# A helical minibinder against a YwqK family antitoxin

The target is a YwqK family antitoxin from a toxin-antitoxin system of Alphaproteobacteria. Its binding site is formed mostly by β-strands and the adjoining loops, where aromatic and aliphatic side chains lie among charged ones.

Target sequence: MKIKNLVFIILFLNSCSNEEVRQENLRYKEGIAYIIGTADPFTGKAISQKNGKFIITFENGLRDGKTERYWTNGRLRLREYYKLGKLDGLHEMFYANGQIEMKINYINDKITNTAEWYHSNGKLSKKSIYEDGKAISIECFDKLGTKYEPSKRGLCLN

Starting binder, 64 residues: MDYDLDEESLKWLFRLIIALEGAPNPEARKELYAEMKEVFKENGYEIDDDEELEKILEKYKEEM

Folding the sequences together gives this model.
Amino acid sequence: MKIKNLVFIILFLNSCSNEEVRQENLRYKEGIAYIIGTADPFTGKAISQKNGKFIITFENGLRDGKTERYWTNGRLRLREYYKLGKLDGLHEMFYANGQIEMKINYINDKITNTAEWYHSNGKLSKKSIYEDGKAISIECFDKLGTKYEPSKRGLCLN
Amino acid sequence: MDYDLDEESLKWLFRLIIALEGAPNPEARKELYAEMKEVFKENGYEIDDDEELEKILEKYKEEM
């Protein structure tokens, strides 16, 4: 009775763990993350602080949920989402001043639908539509919000 | 690729390359180039020339 209850409590607590580890303590085997010296696929957050804070969320050894990277000034640099080890959801990057730099939608590791880039003043600078991982339209906007034609190479330089 | 970047560095480099494609002015591009050069430096490679970096980036874009 007591031994089974203890084992049941331990198993329940382990299945609900919100473990945090250093990224350097992870090893990969066939693309699955493990804490060094353990046999169970890692579930939790892996943290690095080498050049600003960097947090990766894992579920059963695969990236799943939010990944965040920070500027050394402590502001967010990158936020993106994974599902079963693949980019899936909104991918955002931010200027050091905290303004949005870029928003890209991903499904199953492919850019899809809209991708938007911004000037450091917060106004849209480029908008592209993607189909099957390829840009099929490009719109450029200057710092005042005025639309202009992209360069011959599809660049938005103003 | 001619450079042995760890997996996290490679993922980060691809993010910077995508950001570069919409960078609207020389200062934003220069900041991204500096971040990319730091990725290579952390992996033991010195890349000081922007034109050299741009050639390297074209090879990586072929994998995207």
């Amino acid at each position: 009775m007591k031994i089974k209850n203890l084992v049941f409590i331990i198993l329940f607590l382990n299945s609900c763990s919100n473990e945090e580890v250093r990224q350097e303590n992870l090893r990969y085997k066939e693309g699955i993350a493990y804490i060094i010296g353990t046999a169970d696929p890692f579930t939790g957050k892996a943290i690095s602080q080498k050049n600003g804070k960097f947090i990766i969320t894992f579920e059963n050894g695969l990236r799943d949920g939010k990944t965040e990277r920070y500027w050394t000034n402590g502001r967010l640099r990158l936020r993106e989402y994974y599902k079963l080890g693949k980019l899936d959801g909104l991918h955002e990057m931010f200027y050091a001043n905290g303004q949005i730099e870029m928003k890209i939608n991903y499904i199953n590791d492919k850019i899809t639908n809209t991708a938007e880039w911004y000037h450091s003043n917060g106004k849209l600078s480029k908008k592209s539509i993607y189909e099957d991982g390829k840009a099929i339209s490009i719109e450029c906007f200057d710092k005042l919000g005025t639309k202009y034609e992209p360069s011959k190479r599809g660049l938005c330089l103003n | 690729m001619d450079y042995d970047l760890d997996e996290e560095s490679l993922k980060w480099l691809f993010r910077l390359i995508i950001a570069l494609e919409g960078a609207p002015n020389p200062e934003a591009r220069k900041e991204l180039y500096a971040e990319m050069k730091e990725v290579f430096k952390e992996n033991g490679y010195e890349i000081d020339d922007d034109e050299e970096l741009e050639k390297i980036l074209e090879k990586y874009k072929e994998e995207m």

The binder lays helix 1 across the strands, with further contacts from the following loop and helix 2. Nothing here has been made or assayed; all structures and binding outcomes are computed. Each mutant is built on, and compared with, the best design so far, called the parent.

## The ends of helix 1 and the contacts of helix 2

The first mutant combines E8I and P24N. In helix 1, E8 rests on the target's F54 and forms a salt bridge with its R63, while loop residue P24 touches its H119 and S125. The modelled interface improves, and both swaps are carried forward. I8 nestles among target Q23, Y28, F54 and I56, N24 meets target H119, C156 and N158, and the binder's E7 also reaches Y28. Isoleucine plausibly suits this largely nonpolar patch better than a charge, though neither swap is tested alone.

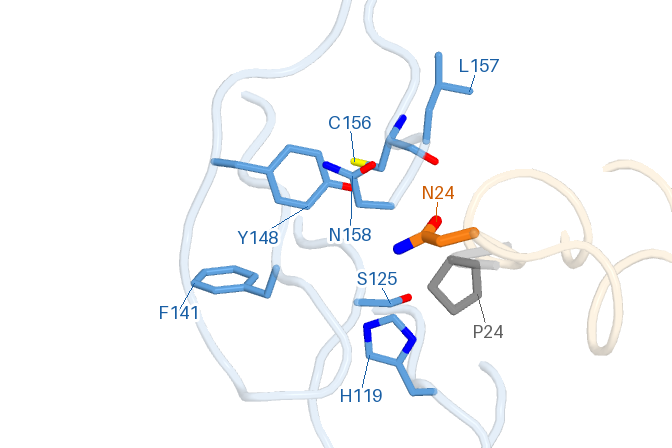
P24N near target H119, S125, C156 and N158, with the old side chain gray, the new one orange and target residues blue. Each close-up shows one of several predicted models, with close polar atoms joined by dashes; some don't hold up in repeat predictions, and the text doesn't count them.

E35Y replaces a helix 2 glutamate that lies against the target's W71 and pairs with its R77. The swap is predicted to be very harmful. No reliable binding pose emerges, so there are no new contacts to read, but loss of the charge pair is a likely cause.

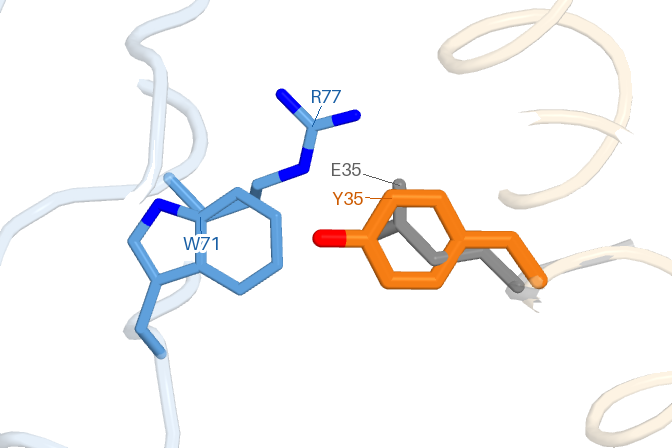
E35Y laid onto the parent's pose, beside target W71 and R77.

A19V and E42K change an alanine facing target M93 and M102 and a helix 2 glutamate that hydrogen-bonds to target N51. This mutant is a far poorer predicted binder, and its placement is uncertain. Branched valine may crowd the methionines, or lysine may be unwelcome near a site rich in arginine.

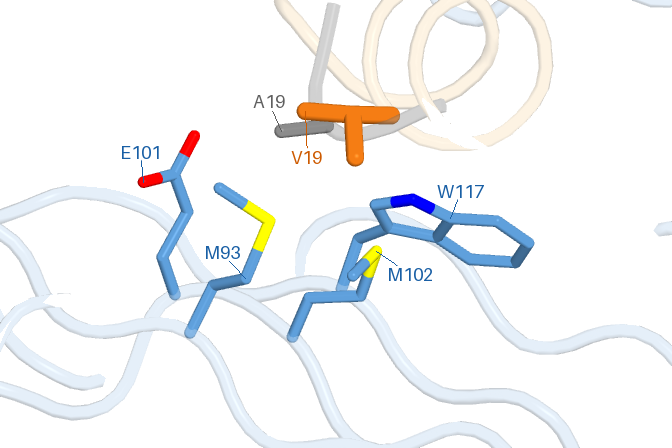
A19V with target M93, E101, M102 and W117.

## Helix 1 across the strands

I8N comes with I18Y. I8 occupies the patch around target F54, while I18 touches target M102 and makes a backbone hydrogen bond to target W117. Together the swaps are predicted to be harmless but bring no gain, so the parent stays. N8 trades the patch for a hydrogen bond to target R63, and Y18 adds target I104 and I111 to the existing contacts. A loss at one position may offset a gain at the other.

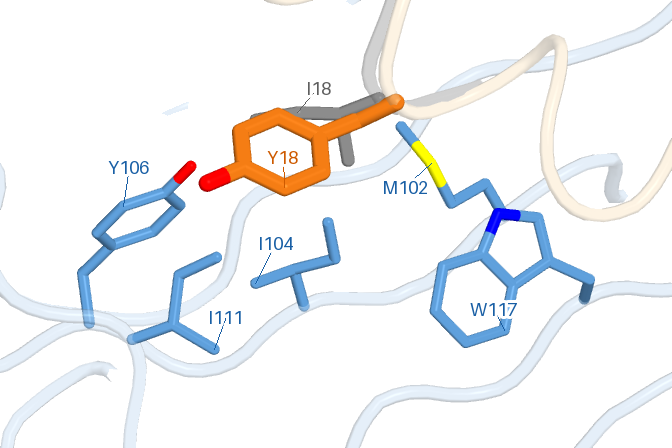
I18Y among target M102, I104, I111 and W117.

R15Y and N24D alter an arginine that pairs with target E80 and touches L87, and the asparagine beside target H119, C156 and N158. The mutant underperforms in silico. Y15 contacts target L78, E80, L87 and H91, with hydrogen bonds to E80 and Y82, and D24 bonds to the target backbone at C156. However, binder E21 and N25 lose hold of target W117 and K143, respectively. The bulky ring or the altered loop may shift how the binder sits.

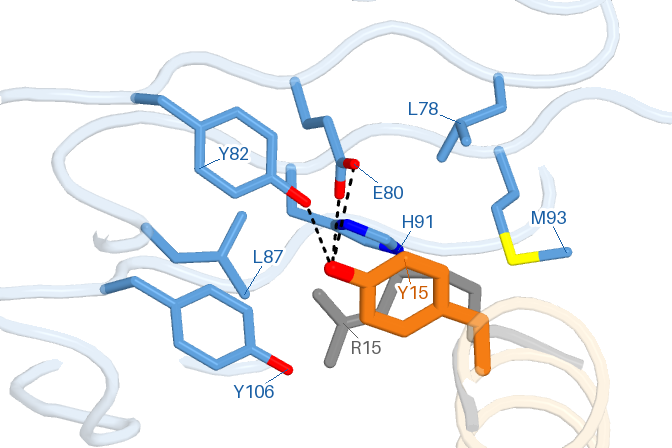
R15Y with target L78, E80, Y82, L87 and H91.

I8L changes the branching of the residue on the target's F54 patch, and E35D shortens the acid that meets its W71 and R77. The modelled interface deteriorates sharply, leaving no dependable pose. Aspartate may be too short to reach the arginine, although the leucine could share the blame.

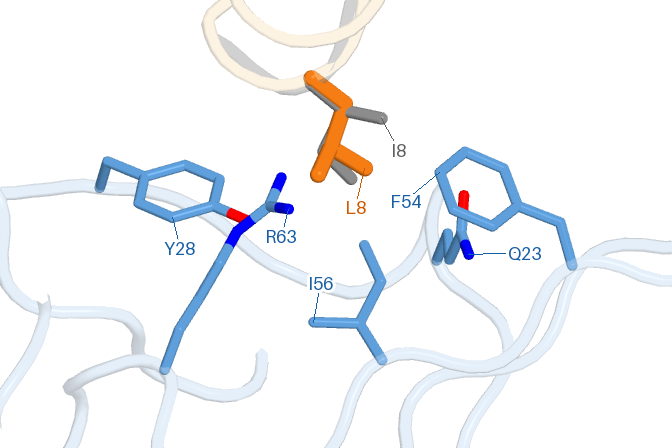
I8L superimposed on the parent's pose, near target Q23, Y28, F54 and I56.

R15S, on its own, removes the arginine that bridges to target E80 and leans on L87. It is predicted to be very helpful, and this mutant becomes the parent. S15 hydrogen-bonds to target H91, binder E42 settles against target N51, and binder E7 leaves target Y28. A small polar residue probably lets the helix seat more comfortably, whereas the salt bridge may not repay the cost of fitting in a long, charged side chain.

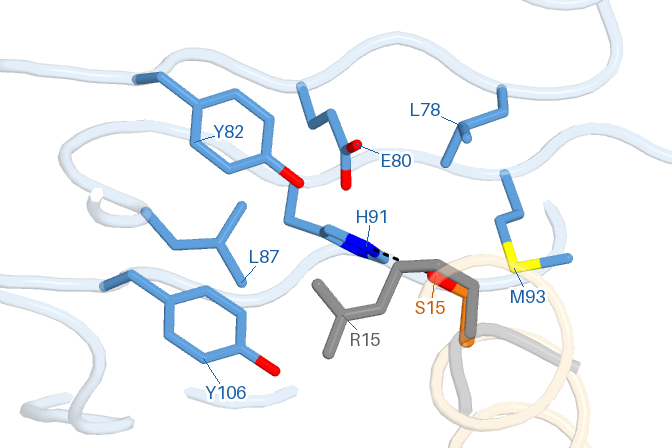
R15S facing target E80, L87, H91 and M93.

W12L is paired with M64L. W12 lies against target R69, R77, L78 and M93, while the terminal M64 has no lasting partner on the target. The result is a much poorer predicted binder. L12 retains only R69, and L64 stays unengaged. Binder S15 and I18 pick up target E80 and I111, but the E7 salt bridge to target R63 and the E42 packing against target N51 disappear. Leucine probably cannot cover the surface that the broad indole ring spans.

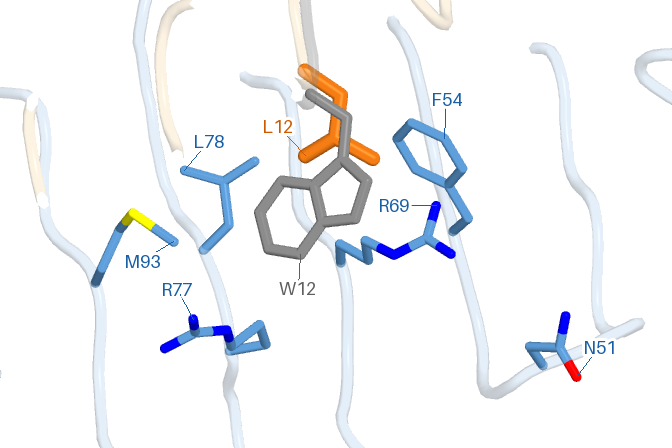
W12L with target R69, R77, L78 and M93.

## The loop, helix 2 and the binding face of helix 1

N24R and E35M replace the loop residue next to target H119, C156 and N158 and the glutamate at target W71 and R77. This mutant underperforms badly in silico and cannot be placed with confidence. Methionine offers length without charge, so the result fits a need for the salt bridge, though the new arginine may also interfere.

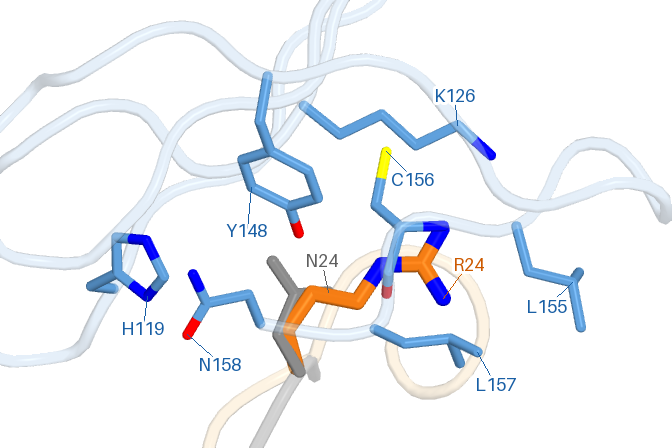
N24R overlaid on the parent's pose, near target H119, C156 and N158.

E7S removes a salt bridge to target R63, and A19P changes the alanine resting on target M93. The pair is predicted to be strongly harmful, and no clear pose is found. Proline lacks the amide hydrogen that a helix relies on, making distortion of helix 1 a reasonable suspect alongside the lost charge.

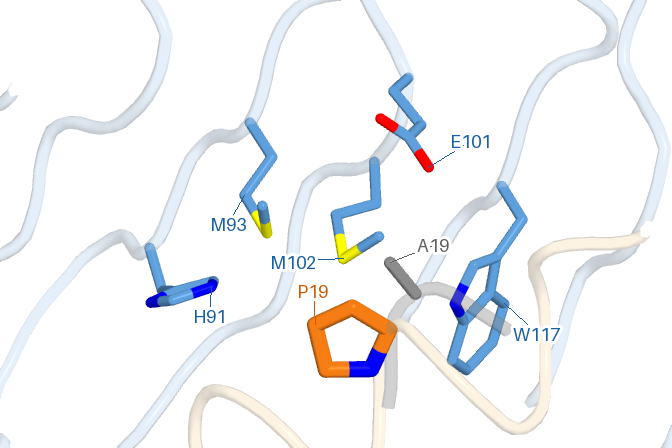
A19P beside target H91, M93, M102 and W117.

I8E returns glutamate to the position touching target Q23, F54 and I56, while W12Y changes the ring on target R69, R77, L78 and M93. Here the modelled interface deteriorates. E8 keeps only F54, and Y12 holds R69 and L78 and hydrogen-bonds to R77 but misses M93. Binder E7 loses its salt bridge, and A19 and E42 lose their packing. Thinner nonpolar contact at both swapped positions is a likely explanation.

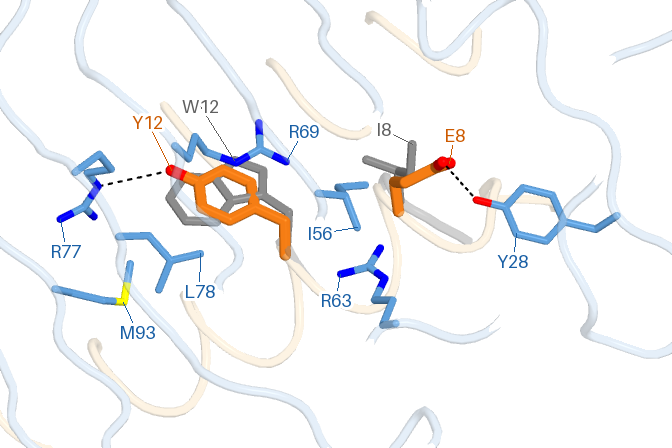
W12Y and I8E with target I56, R63, R69, R77, L78 and M93.

E7Y puts an aromatic ring in place of the glutamate paired with target R63. The mutant is a poorer predicted binder. Y7 and I8 both reach target Y28, but the salt bridge is gone and binder E42 no longer presses against target N51. At this edge of the site, charge pairing seems worth more than extra packing.

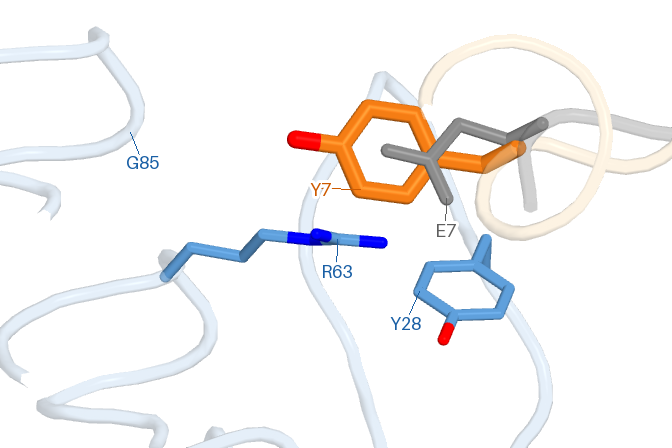
E7Y near target Y28, R63 and G85.

A19W and G22M enlarge the alanine on target M93 and the helix 1 glycine whose backbone bonds to target S125. In silico, the mutant underperforms by a wide margin, with no trustworthy arrangement on the target. Either side chain could be too large for a place where the helix passes close to the strands.

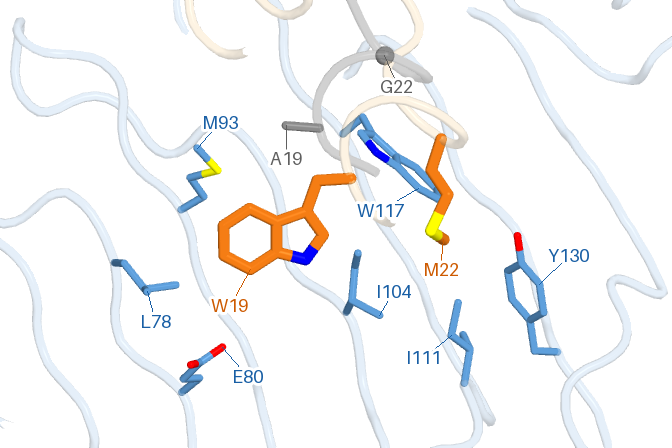
A19W and G22M with target M93, I104, I111, W117 and Y130.

I8E is next combined with W12I, again altering the contacts with the target's F54 patch and with its R69, R77, L78 and M93. These swaps are predicted to be highly harmful, and the pose is unresolved. Since I8E with W12Y suffers less on the same parent, an aromatic ring appears to serve position 12 better than a branched aliphatic group.

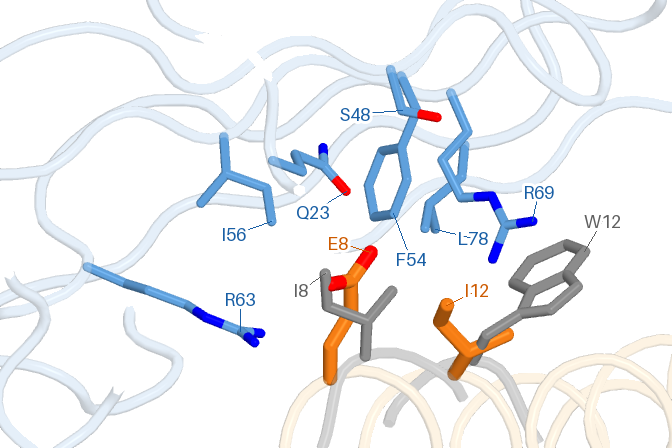
W12I and I8E among target Q23, F54, I56, R69 and L78.

## The flanks of helix 1 and the turn into helix 2

K11E reverses the charge of a lysine lying against target R63, and I18M lengthens the residue at target M102 and W117. The modelled interface is essentially unchanged, and neither swap is kept. E11 forms a salt bridge with R63 as binder E7 loses its own, which may simply exchange one partner for another. M18 adds target I104 and I111, as tyrosine does, again without net benefit.

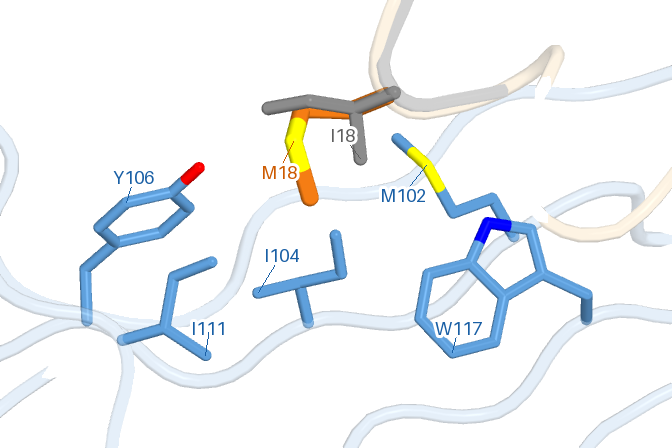
I18M with target M102, I104, I111 and W117.

N24P restores the original proline where asparagine touches target H119, C156 and N158, and P26E changes a helix 2 residue with no persistent target contact. The mutant outperforms the parent in silico and replaces it. P24 rests on H119 and forms a hydrogen bond with N158, backbone to backbone. Binder E21 exchanges its contact with target W117 and its salt bridge to target K126 for a backbone bond to K126, while binder G22 releases target S125. E26 remains off the interface, so contacts cannot explain any part it plays. Relocating the proline may give the turn a better shape.

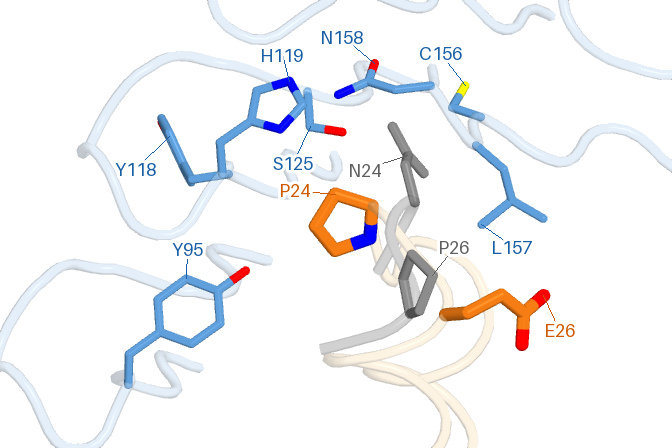
N24P and P26E with target H119, S125, C156 and N158.

E7G and E21T replace the glutamate paired with target R63 and the one whose backbone bonds to target K126. This is a far poorer predicted binder, without a credible pose. Glycine and threonine both favor helices less than glutamate does, so a weakened helix 1 may compound the loss of the salt bridge.

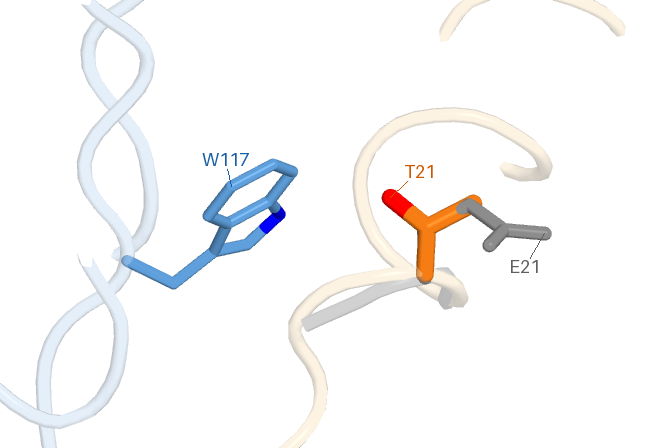
E21T set onto the parent's pose, beside target W117.

## The whole interface

The best design is the parent produced by N24P and P26E. It differs from the start by E8I, R15S and P26E, and is a far better predicted binder, with a confidently modelled interface.

Final sequence: MDYDLDEISLKWLFSLIIALEGAPNEEARKELYAEMKEVFKENGYEIDDDEELEKILEKYKEEM

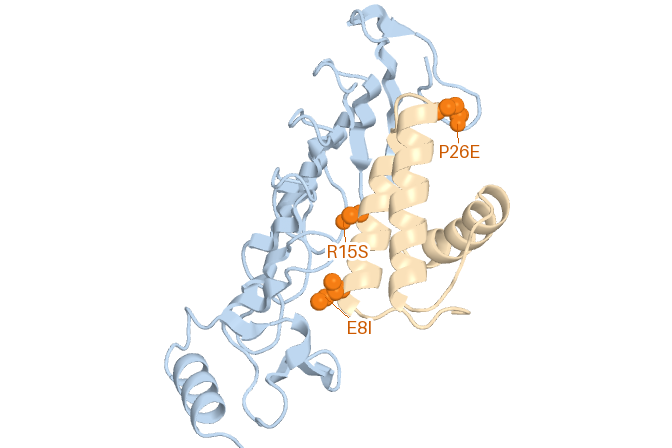
The final complex, with the target pale blue, the binder pale orange and the side chains that differ from the start as orange spheres.

The predictions favor a helix that presents isoleucine at position 8 to the target's F54 patch, tryptophan at 12 to its R69, R77, L78 and M93, and a small polar residue at 15 to its H91. Serine at 15 is the only gain traced to a single swap. Binder position 18 seems to accept various large, mostly nonpolar side chains near target M102, while alanine at 19 and glycine at 22 are the safest choices, on evidence from paired swaps. The binder's turn does best with P24 and E26 together.

Around this core, the predictions favor glutamates at binder positions 7 and 35, facing target R63 and R77, and every mutant that alters E35 fares far worse. They argue against removing these acids, shrinking W12, placing bulk at 15 or 19, and introducing residues that weaken helix 1. Extra contacts alone do not ensure better predicted binding at this site, where the fit of each side chain appears to matter more.